# Side-chain swaps in a minibinder against a peroxiredoxin

The target is a thioredoxin-dependent peroxiredoxin from Gammaproteobacteria.

Target sequence: MRRLLTLIALCFATASAWAAGPNVGDQAPDFHLQDQKGDWHTLETHKGQWLVLYFYPKDFTAGCTTEVCTYRDDTAKLHKAGAVVLGVSLDDVKSHKEFAEKYHVPFPLLSDADSAVAVKYDVLTTTPTGQKYARRETFLVDPSGKIVKVYKDVDPEKNSGQVLADIASLKKGA

Starting binder sequence: SEFLRRRIEQHRLFKYRFRLAKEEFYRLVKKGKLSDKEIREFRKIFKKLREMEKEQREKLRIMIRSEAQ

Predicted starting complex, target first:
């Protein structure tokens, strides 16, 4: 009995470690994704700057539209703070192009159509009907490529302002 | 990639531990060491562990396929 319970506990411990997304202090998982213009982006492309990597479920939905417009409106402030914004969803390049054109999005929207980056960042969700999407989570990555903040309860109206304030705070602590 | 390598290693460790747990469960059943209620409860736990193994395998498949492109 005791040996069986120990082996079961070790299984759940291993599964928890496996399921744990990247944490604060970890090197951000690399990616190789196209934006709405067809240009390729990697983590290395953006090293040397703060990176705001925000995941969202789907183009043209109300929450995702609010979020992209709020980041759009804060782009100049974020750029002045030394930050680059990248939005990521499972939508294809064509959908991102249409979304960025409609809402005048000035930053890259990356297509994770095969969901591999969402898996790496532990933000992939599958509905009971089998539909896949990226959860609304944001990762703040410092200029060295290290994750310094993770936002899991993202408010689409407030997250860009939260990120901007956190960058200012982290720069003072450096 | 190193991220993928670590996930593969963790998955292999999960599978190894799960196999040992299944072997110990069957040993206890064969020796009559578990009640019918306990057998039912452990079968529920193993169903959950099997689902977790399947999820890990599918996620690895997605990442391996993506890196092969």
């Amino acid at each position: 009995m005791r040996r069986l319970l120990t082996l079961i506990a070790l299984c759940f411990a291993t599964a928890s470690a496996w399921a744990a997304g990247p944490n604060v202090g970890d090197q951000a998982p690399d990616f190789h994704l196209q934006d709405q213009k067809g240009d390729w982006h990697t983590l290395e492309t953006h090293k040397g700057q703060w990176l705001v990597l925000y995941f969202y479920p789907k183009d043209f939905t109300a929450g995702c539209t609010t979020e992209v417009c709020t980041y759009r409106d804060d782009t100049a402030k974020l750029h002045k703070a030394g930050a680059v914004v990248l939005g990521v969803s499972l939508d294809d390049v064509k959908s991102h192009k249409e979304f960025a054109e409609k809402y005048h999005v000035p930053f890259p929207l990356l297509s994770d159509a095969d969901s591999a980056v969402a898996v790496k960042y532990d933000v992939l969700t599958t509905t009971p009907t089998g539909q896949k999407y990226a959860r609304r989570e944001t990762f703040l990555v410092d200029p060295s490529g290290k994750i310094v903040k993770v936002y899991k309860d993202v408010d689409p109206e407030k997250n860009s302002g939260q990120v901007l304030a956190d960058i200012a705070s982290l720069k003072k602590g450096a | 990639s190193e991220f993928l390598r670590r996930r593969i290693e963790q998955h292999r460790l999960f599978k190894y531990r799960f196999r040992l747990a299944k072997e110990e469960f069957y040993r206890l059943v064969k020796k009559g060491k578990l009640s019918d209620k306990e057998i039912r409860e452990f079968r529920k736990i193993f169903k959950k562990l099997r689902e977790m193994e399947k999820e890990q395998r599918e996620k690895l498949r997605i990442m391996i396929r993506s890196e092969a492109q």

All structures and binding outcomes here are computed predictions, and none has been measured experimentally.

## 1. Positions 17 and 49

The first design swaps binder arginine 17 and leucine 49 to phenylalanine. Arg17 touches target Leu10 and hydrogen-bonds to Thr14, while Leu49 meets target Cys11 and Phe12.

Predicted binding is essentially unchanged, so the starting sequence remains the working design. Phe17 lies against target Leu10 and Thr14, and Phe49 also reaches Ile8. The added nonpolar contact may offset the lost hydrogen bond.

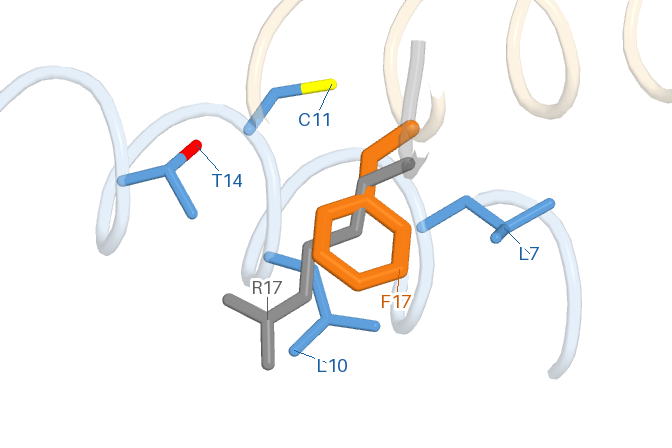
Arginine 17 to phenylalanine near target Leu10 and Thr14, with the old side chain gray, the new one orange and target residues blue. Throughout, dashed lines are the polar contacts of just the one model drawn; only those that persist from model to model count as bonds in the text.

## 2. Positions 13 and 34

Leucine 13 to threonine alters a contact with target Thr14, and leucine 34 to methionine alters a loop contact with target Met1.

The design is about level by the score and is not kept. Both replacements retain their partners, suggesting some tolerance at these sites.

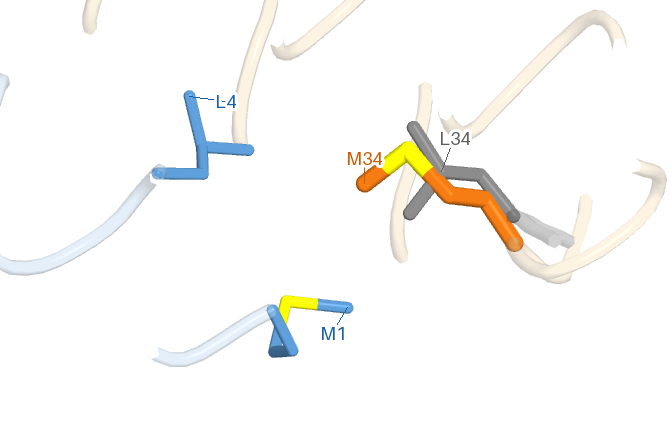
Leucine 34 to methionine beside target Met1 and Leu4.

## 3. Positions 7, 14, 48 and 66

The swaps are arginine 7 to isoleucine, phenylalanine 14 to leucine, lysine 48 to alanine and serine 66 to histidine. Arg7 hydrogen-bonds to target Trp18 and Ala20, and Phe14 covers target Cys11, Thr14 and Ala15. Lys48 touches target Phe12, and Ser66 hydrogen-bonds to target Asp114.

This is a poorer predicted binder and is dropped. Leu14 and His66 preserve the old contacts, but Ala48 loses its partner and Ile7 only rests against target Trp18. Losing the arginine's hydrogen bonds is one plausible cost.

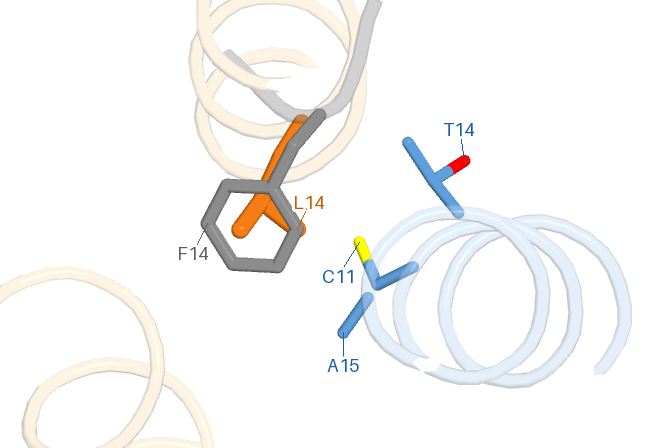
Phenylalanine 14 to leucine beside target Cys11, Thr14 and Ala15.

## 4. Positions 14, 20, 24 and 28

The first helix takes phenylalanine 14 to histidine, leucine 20 to isoleucine, glutamate 24 to histidine and leucine 28 to methionine. Phe14 covers target Cys11, Thr14 and Ala15, and Leu20 touches target Leu7. Glu24 forms a salt bridge with target Arg3 and, like Leu28, touches target Leu4.

The design is predicted to bind more tightly and becomes the working design. The binder shifts, and His14 hydrogen-bonds to the backbone of target Thr14. Ile20 meets target Leu10, His24 meets Leu7 and Leu10, and Met28 spans Arg3, Leu4 and Leu7. Better coverage of these leucines may outweigh the lost salt bridge, though no swap can be credited alone.

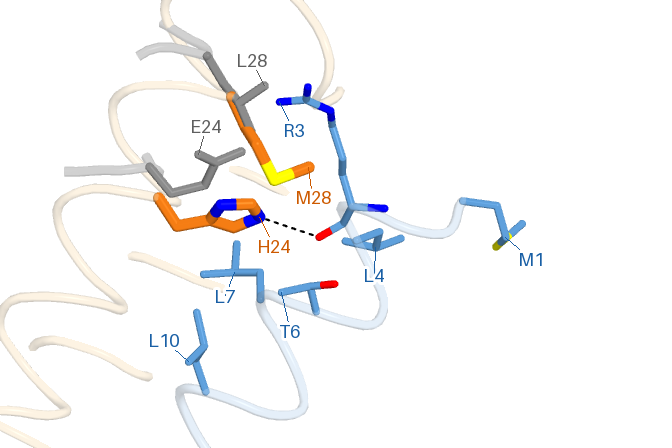
Glutamate 24 to histidine and leucine 28 to methionine near target Arg3, Leu4, Leu7 and Leu10.

## 5. Positions 17 and 25

This design swaps arginine 17 to lysine and phenylalanine 25 to tyrosine. In the shifted pose, Arg17 hydrogen-bonds to target Ala13 and Thr14, and Phe25 rests on target Leu7.

Predicted binding is much weaker, and both swaps are discarded. Lys17 only grazes target Thr14, and Tyr25 scarcely reaches Leu7. Lysine may fail to reproduce arginine's hydrogen bonding, while the added hydroxyl may suit a leucine surface poorly.

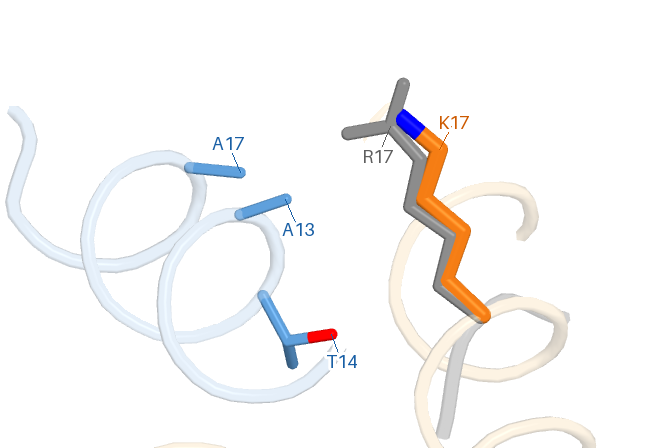
Arginine 17 to lysine near target Ala13, Thr14 and Ala17.

## 6. Positions 17 and 45

Arginine 17 to methionine replaces the partner of target Ala13 and Thr14, while isoleucine 45 to glutamate replaces a partner of target Cys11.

The result is inferior by the score and is set aside. The binder moves, with Met17 touching target Leu10 and Glu45 just brushing Ile8 and Phe12. Lost hydrogen bonds and a charge facing nonpolar residues could both contribute.

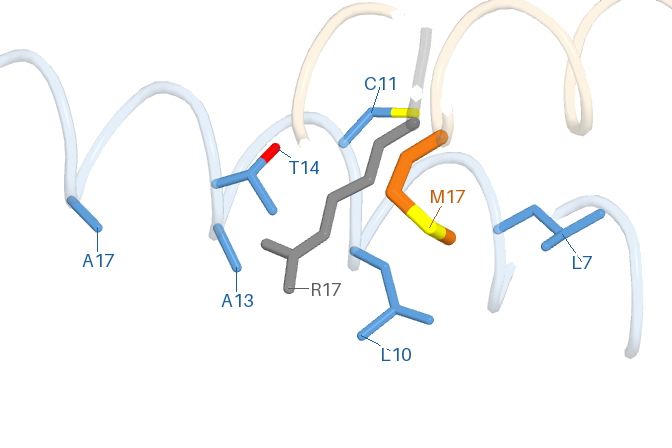
Arginine 17 to methionine near target Leu10, Ala13 and Thr14.

## 7. Positions 3, 17, 24 and 25

The swaps are phenylalanine 3 to aspartate, arginine 17 to threonine, histidine 24 to arginine and phenylalanine 25 to valine. Phe3 touches target Pro29 and Lys120, and Arg17 bonds to target Ala13 and Thr14. His24 and Phe25 share target Leu7, with His24 also reaching Leu10.

A far poorer predicted binder results, and it is dropped. In an altered pose, Asp3 has no stable partner, Thr17 meets target Leu7, Leu10 and Cys11, Arg24 keeps only Leu7, and Val25 moves to Leu4. The loss probably reflects several disrupted contacts.

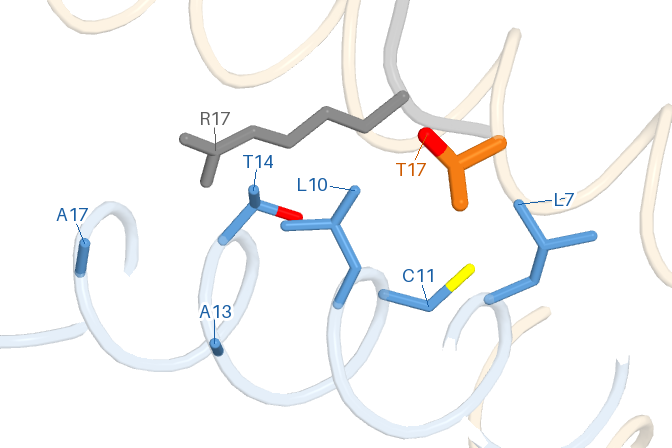
Arginine 17 to threonine near target Leu7, Leu10, Cys11 and Ala13.

## 8. Positions 24 and 25

Histidine 24 to tyrosine and phenylalanine 25 to leucine change neighbors that both touch target Leu7. His24 also meets target Leu10.

The design is predicted to bind far more weakly and is not kept. Both replacements still touch target Leu7, but Tyr24 trades Leu10 for Arg3. Farther away, binder Arg7 loses target Trp18 and Ala19, suggesting that fit here affects the rest of the helix.

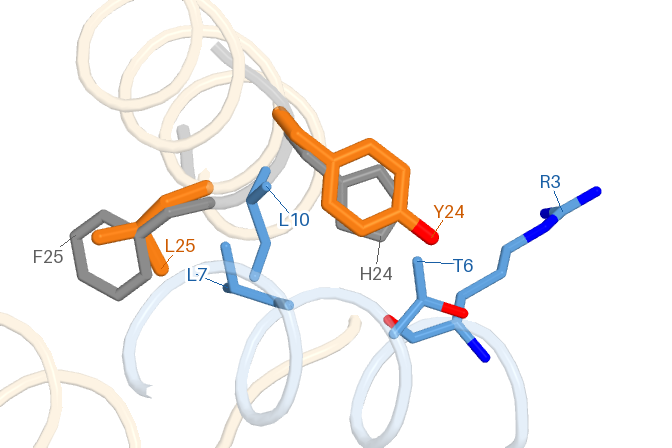
Histidine 24 to tyrosine and phenylalanine 25 to leucine near target Arg3, Leu7 and Leu10.

## 9. Positions 7 and 21

Here the swaps are arginine 7 to glutamine and alanine 21 to phenylalanine. Arg7 lies against target Trp18 and bonds to the Ala19 backbone, while Ala21 touches target Leu10.

The design is greatly inferior by the score and is discarded. No reliable binding arrangement emerges. A ring may crowd the space that alanine fits, or glutamine may lack arginine's reach.

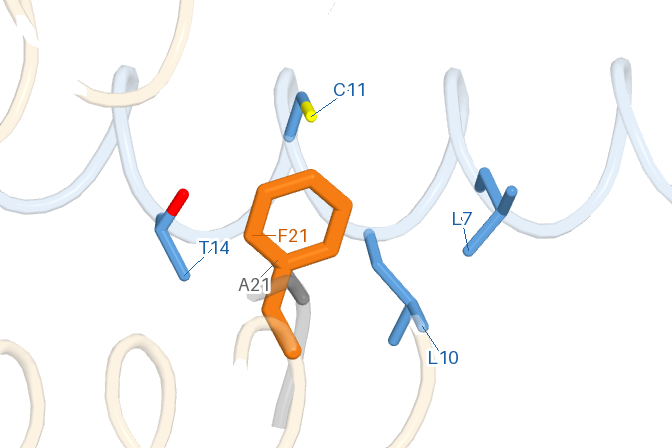
Alanine 21 to phenylalanine near target Leu7, Leu10 and Cys11.

## 10. Positions 7, 10, 49 and 59

This design combines arginine 7 to lysine, glutamine 10 to methionine, leucine 49 to methionine and lysine 59 to alanine. Arg7, Gln10 and Lys59 surround target Trp18, and Lys59 also meets target Val119 and forms a salt bridge with Asp122. Leu49 touches target Cys11, Thr14 and Ala15.

It is predicted to bind more weakly, so the working design stands. As the binder shifts, Lys7 bonds to the backbone of target Trp18, Met10 keeps its contacts, and Met49 meets target Ile8, Cys11 and Phe12. Ala59 gives up the salt bridge and most of its packing, a likely cost.

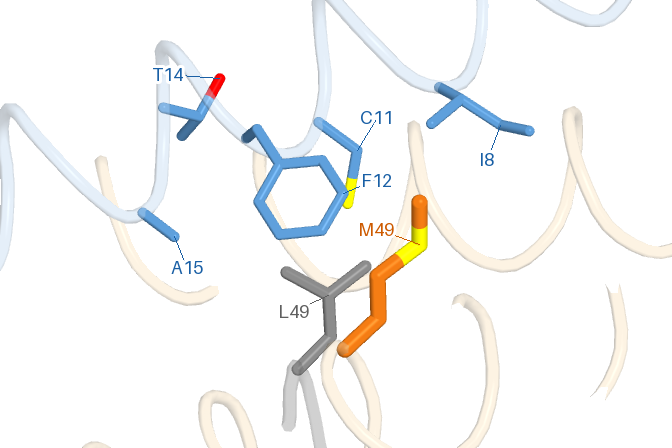
Leucine 49 to methionine near target Ile8, Cys11, Phe12 and Ala15.

## 11. Positions 7, 14, 17 and 63

The swaps are arginine 7 to valine, histidine 14 to leucine, arginine 17 to histidine and methionine 63 to histidine. The first three residues hydrogen-bond to the target backbone at Ala19, Thr14 and Ala13, respectively. Met63 touches target Val119.

This much poorer predicted binder is dropped. Its placement is uncertain, perhaps because several hydrogen-bonding side chains are replaced together.

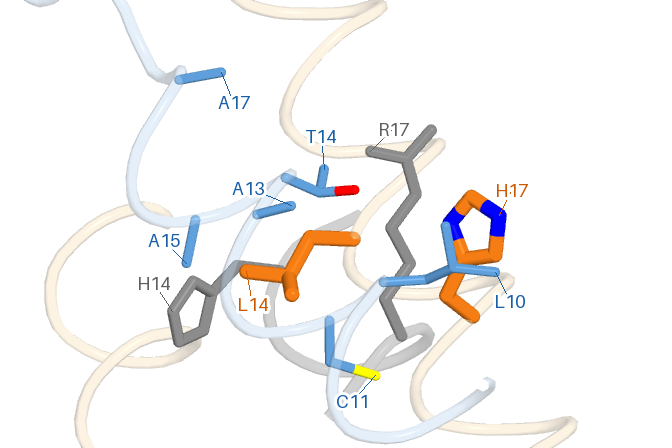
Arginine 17 to histidine and histidine 14 to leucine near target Ala13 and Thr14.

## 12. Positions 33 and 38

Lysine 33 to tyrosine changes a loop residue with no stable target contact. Glutamate 38 to aspartate shortens a second-helix residue that grazes target Leu4.

The design is superior by the score and becomes the working design. Tyr33 lies against target Arg3, Asp38 has no lasting partner, and binder Gln10 gains a hydrogen bond to the backbone of target Ala19. An aromatic ring suits arginine better than another positive charge does, which may explain the gain, although the swaps are not tested separately.

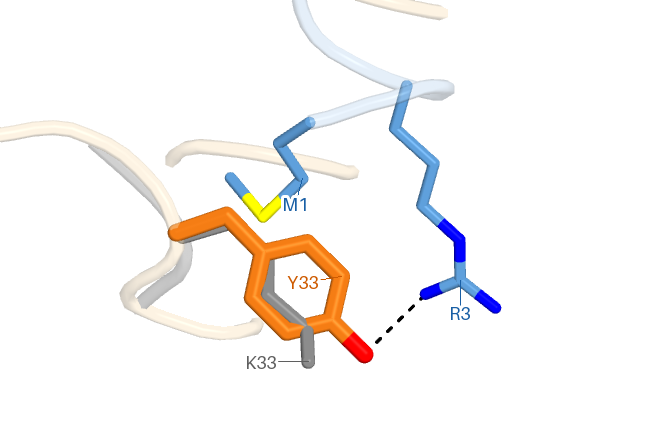
Lysine 33 to tyrosine beside target Met1 and Arg3.

## 13. Positions 42 and 62

The second helix takes phenylalanine 42 to histidine and isoleucine 62 to alanine. Phe42 covers target Leu4, Leu7, Ile8 and Cys11, while Ile62 touches target Ala116 and Val119.

Predicted binding weakens sharply, and neither swap is kept. The complex has no dependable geometry, plausibly because both swaps reduce hydrophobic packing.

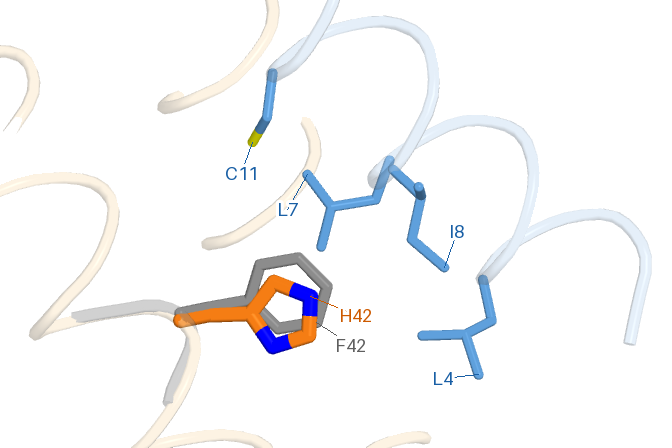
Phenylalanine 42 to histidine, overlaid on the earlier pose, near target Leu4, Leu7, Ile8 and Cys11.

## 14. Positions 45 and 49

Isoleucine 45 to phenylalanine and leucine 49 to methionine alter two partners of target Cys11. Leu49 also touches target Thr14 and Ala15.

By the score, the design is far inferior, and it is set aside. Its position on the target is unresolved. Both replacements are nonpolar, so shape may be the difficulty.

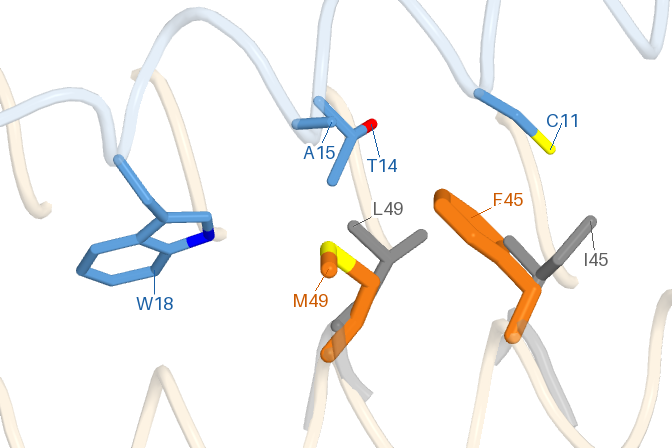
Leucine 49 to methionine and isoleucine 45 to phenylalanine near target Cys11, Thr14 and Ala15.

## 15. Positions 7, 10, 25 and 28

The swaps are arginine 7 to phenylalanine, glutamine 10 to tyrosine, phenylalanine 25 to methionine and methionine 28 to asparagine. Arg7 and Gln10 touch target Trp18 and bond to the Ala19 backbone. Phe25 and Met28 meet target Leu7, and Met28 also reaches Arg3 and Leu4.

The design is predicted to bind much more weakly and is discarded. It finds no convincing placement, possibly because both ends of the first helix are disturbed.

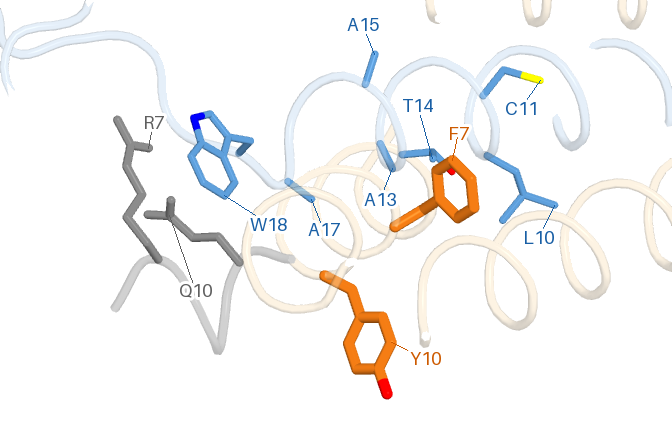
Glutamine 10 to tyrosine and arginine 7 to phenylalanine, overlaid on the earlier pose, near target Ala17 and Trp18.

## 16. Positions 21 and 24

Alanine 21 to glutamine and histidine 24 to methionine change two partners of target Leu10. His24 also touches target Leu7 and now hydrogen-bonds to the Arg3 backbone.

The outcome is a far poorer predicted binder, which is dropped. No trustworthy arrangement is found. Glutamine may be too large here, and methionine cannot supply histidine's hydrogen bond.

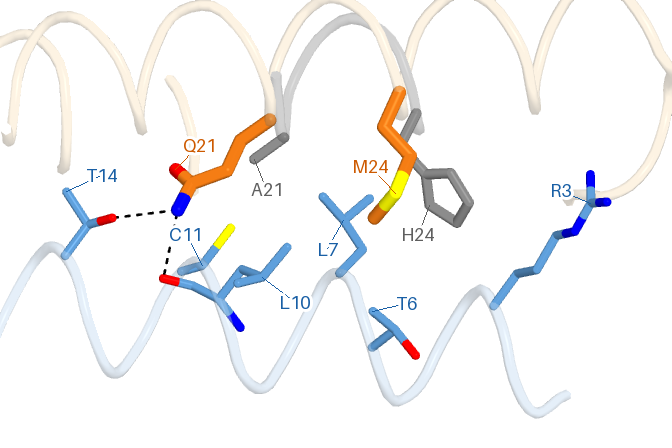
Alanine 21 to glutamine and histidine 24 to methionine near target Arg3, Leu7 and Leu10.

## 17. Positions 56 and 58

Glutamine 56 to arginine changes a contact with target Trp18, and glutamate 58 to valine replaces a residue that just brushes target Lys132.

The design is markedly inferior by the score and is not kept. Arg56 retains target Trp18 and bonds to the Ala15 backbone, while Val58 has no stable partner. Binder Gln10 loses its bond to target Ala19, and binder His11 loses target Trp18. These modest changes do not readily explain so large a drop.

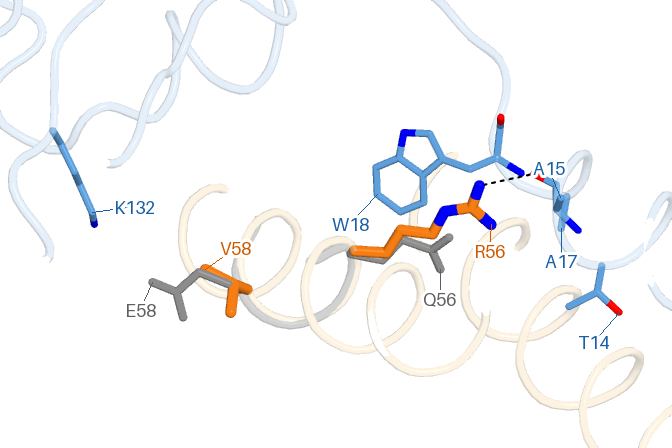
Glutamine 56 to arginine and glutamate 58 to valine near target Ala15, Trp18 and Lys132.

## 18. Positions 13 and 24

This design swaps leucine 13 to isoleucine and histidine 24 to phenylalanine. Leu13 touches target Ala17, while His24 meets target Leu7 and Leu10 and bonds to the Arg3 backbone.

It is predicted to bind far more weakly, and the working design stands. Ile13 keeps its partner, and Phe24 touches target Arg3, Thr6, Leu7 and Leu10 but lacks the hydrogen bond. Histidine's compact, polar ring may fit better, though the isoleucine could also contribute.

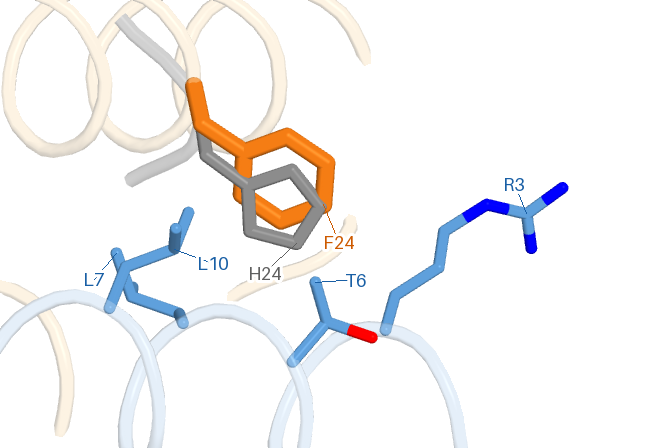
Histidine 24 to phenylalanine near target Arg3, Thr6, Leu7 and Leu10.

## The final design and what the target favors

Design 12 is the best overall, with a confidently modeled interface and tighter predicted binding than the start. It carries His14, Ile20, His24 and Met28 from design 4, plus Tyr33 and Asp38.

Final binder sequence: SEFLRRRIEQHRLHKYRFRIAKEHFYRMVKKGYLSDKDIREFRKIFKKLREMEKEQREKLRIMIRSEAQ

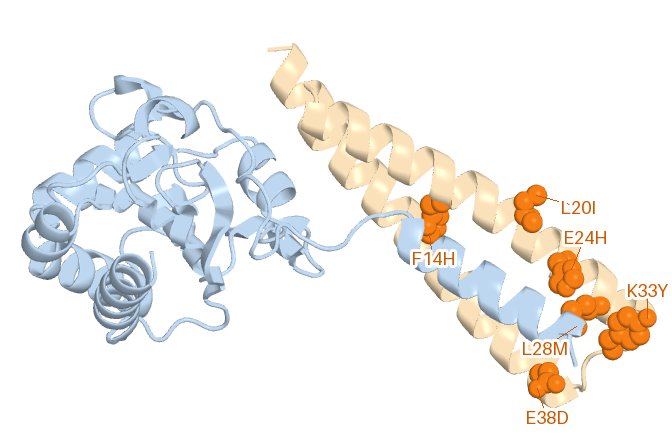
The final complex, with the target pale blue, the binder pale orange and side chains that differ from the start as orange spheres.

The predictions favor close, mostly nonpolar packing along the target's N-terminal helix. Binder Ile20, Ala21, Phe25, Met28, Phe42, Ile45 and Leu49 cover its face from Leu4 to Ala15, and the aromatic Tyr33 meets target Arg3. Binder Arg7, Gln10, His14, Arg17 and His24 add hydrogen bonds to the target backbone. On the second helix, Lys59 pairs with target Asp122, Ile62 and Met63 supply nonpolar contact with target Val119, and Ser66 bonds to target Asp114.

Because every design changes several residues, preferences at single positions remain inferences. The predictions favor keeping Arg7 and a small residue at 21 and, in the shifted pose, Arg17, His24 and Phe25. They argue against polar or charged replacements at 42 and 45, against shortening Lys59 or Ile62, and against trading the final design's hydrogen-bonding side chains for nonpolar bulk.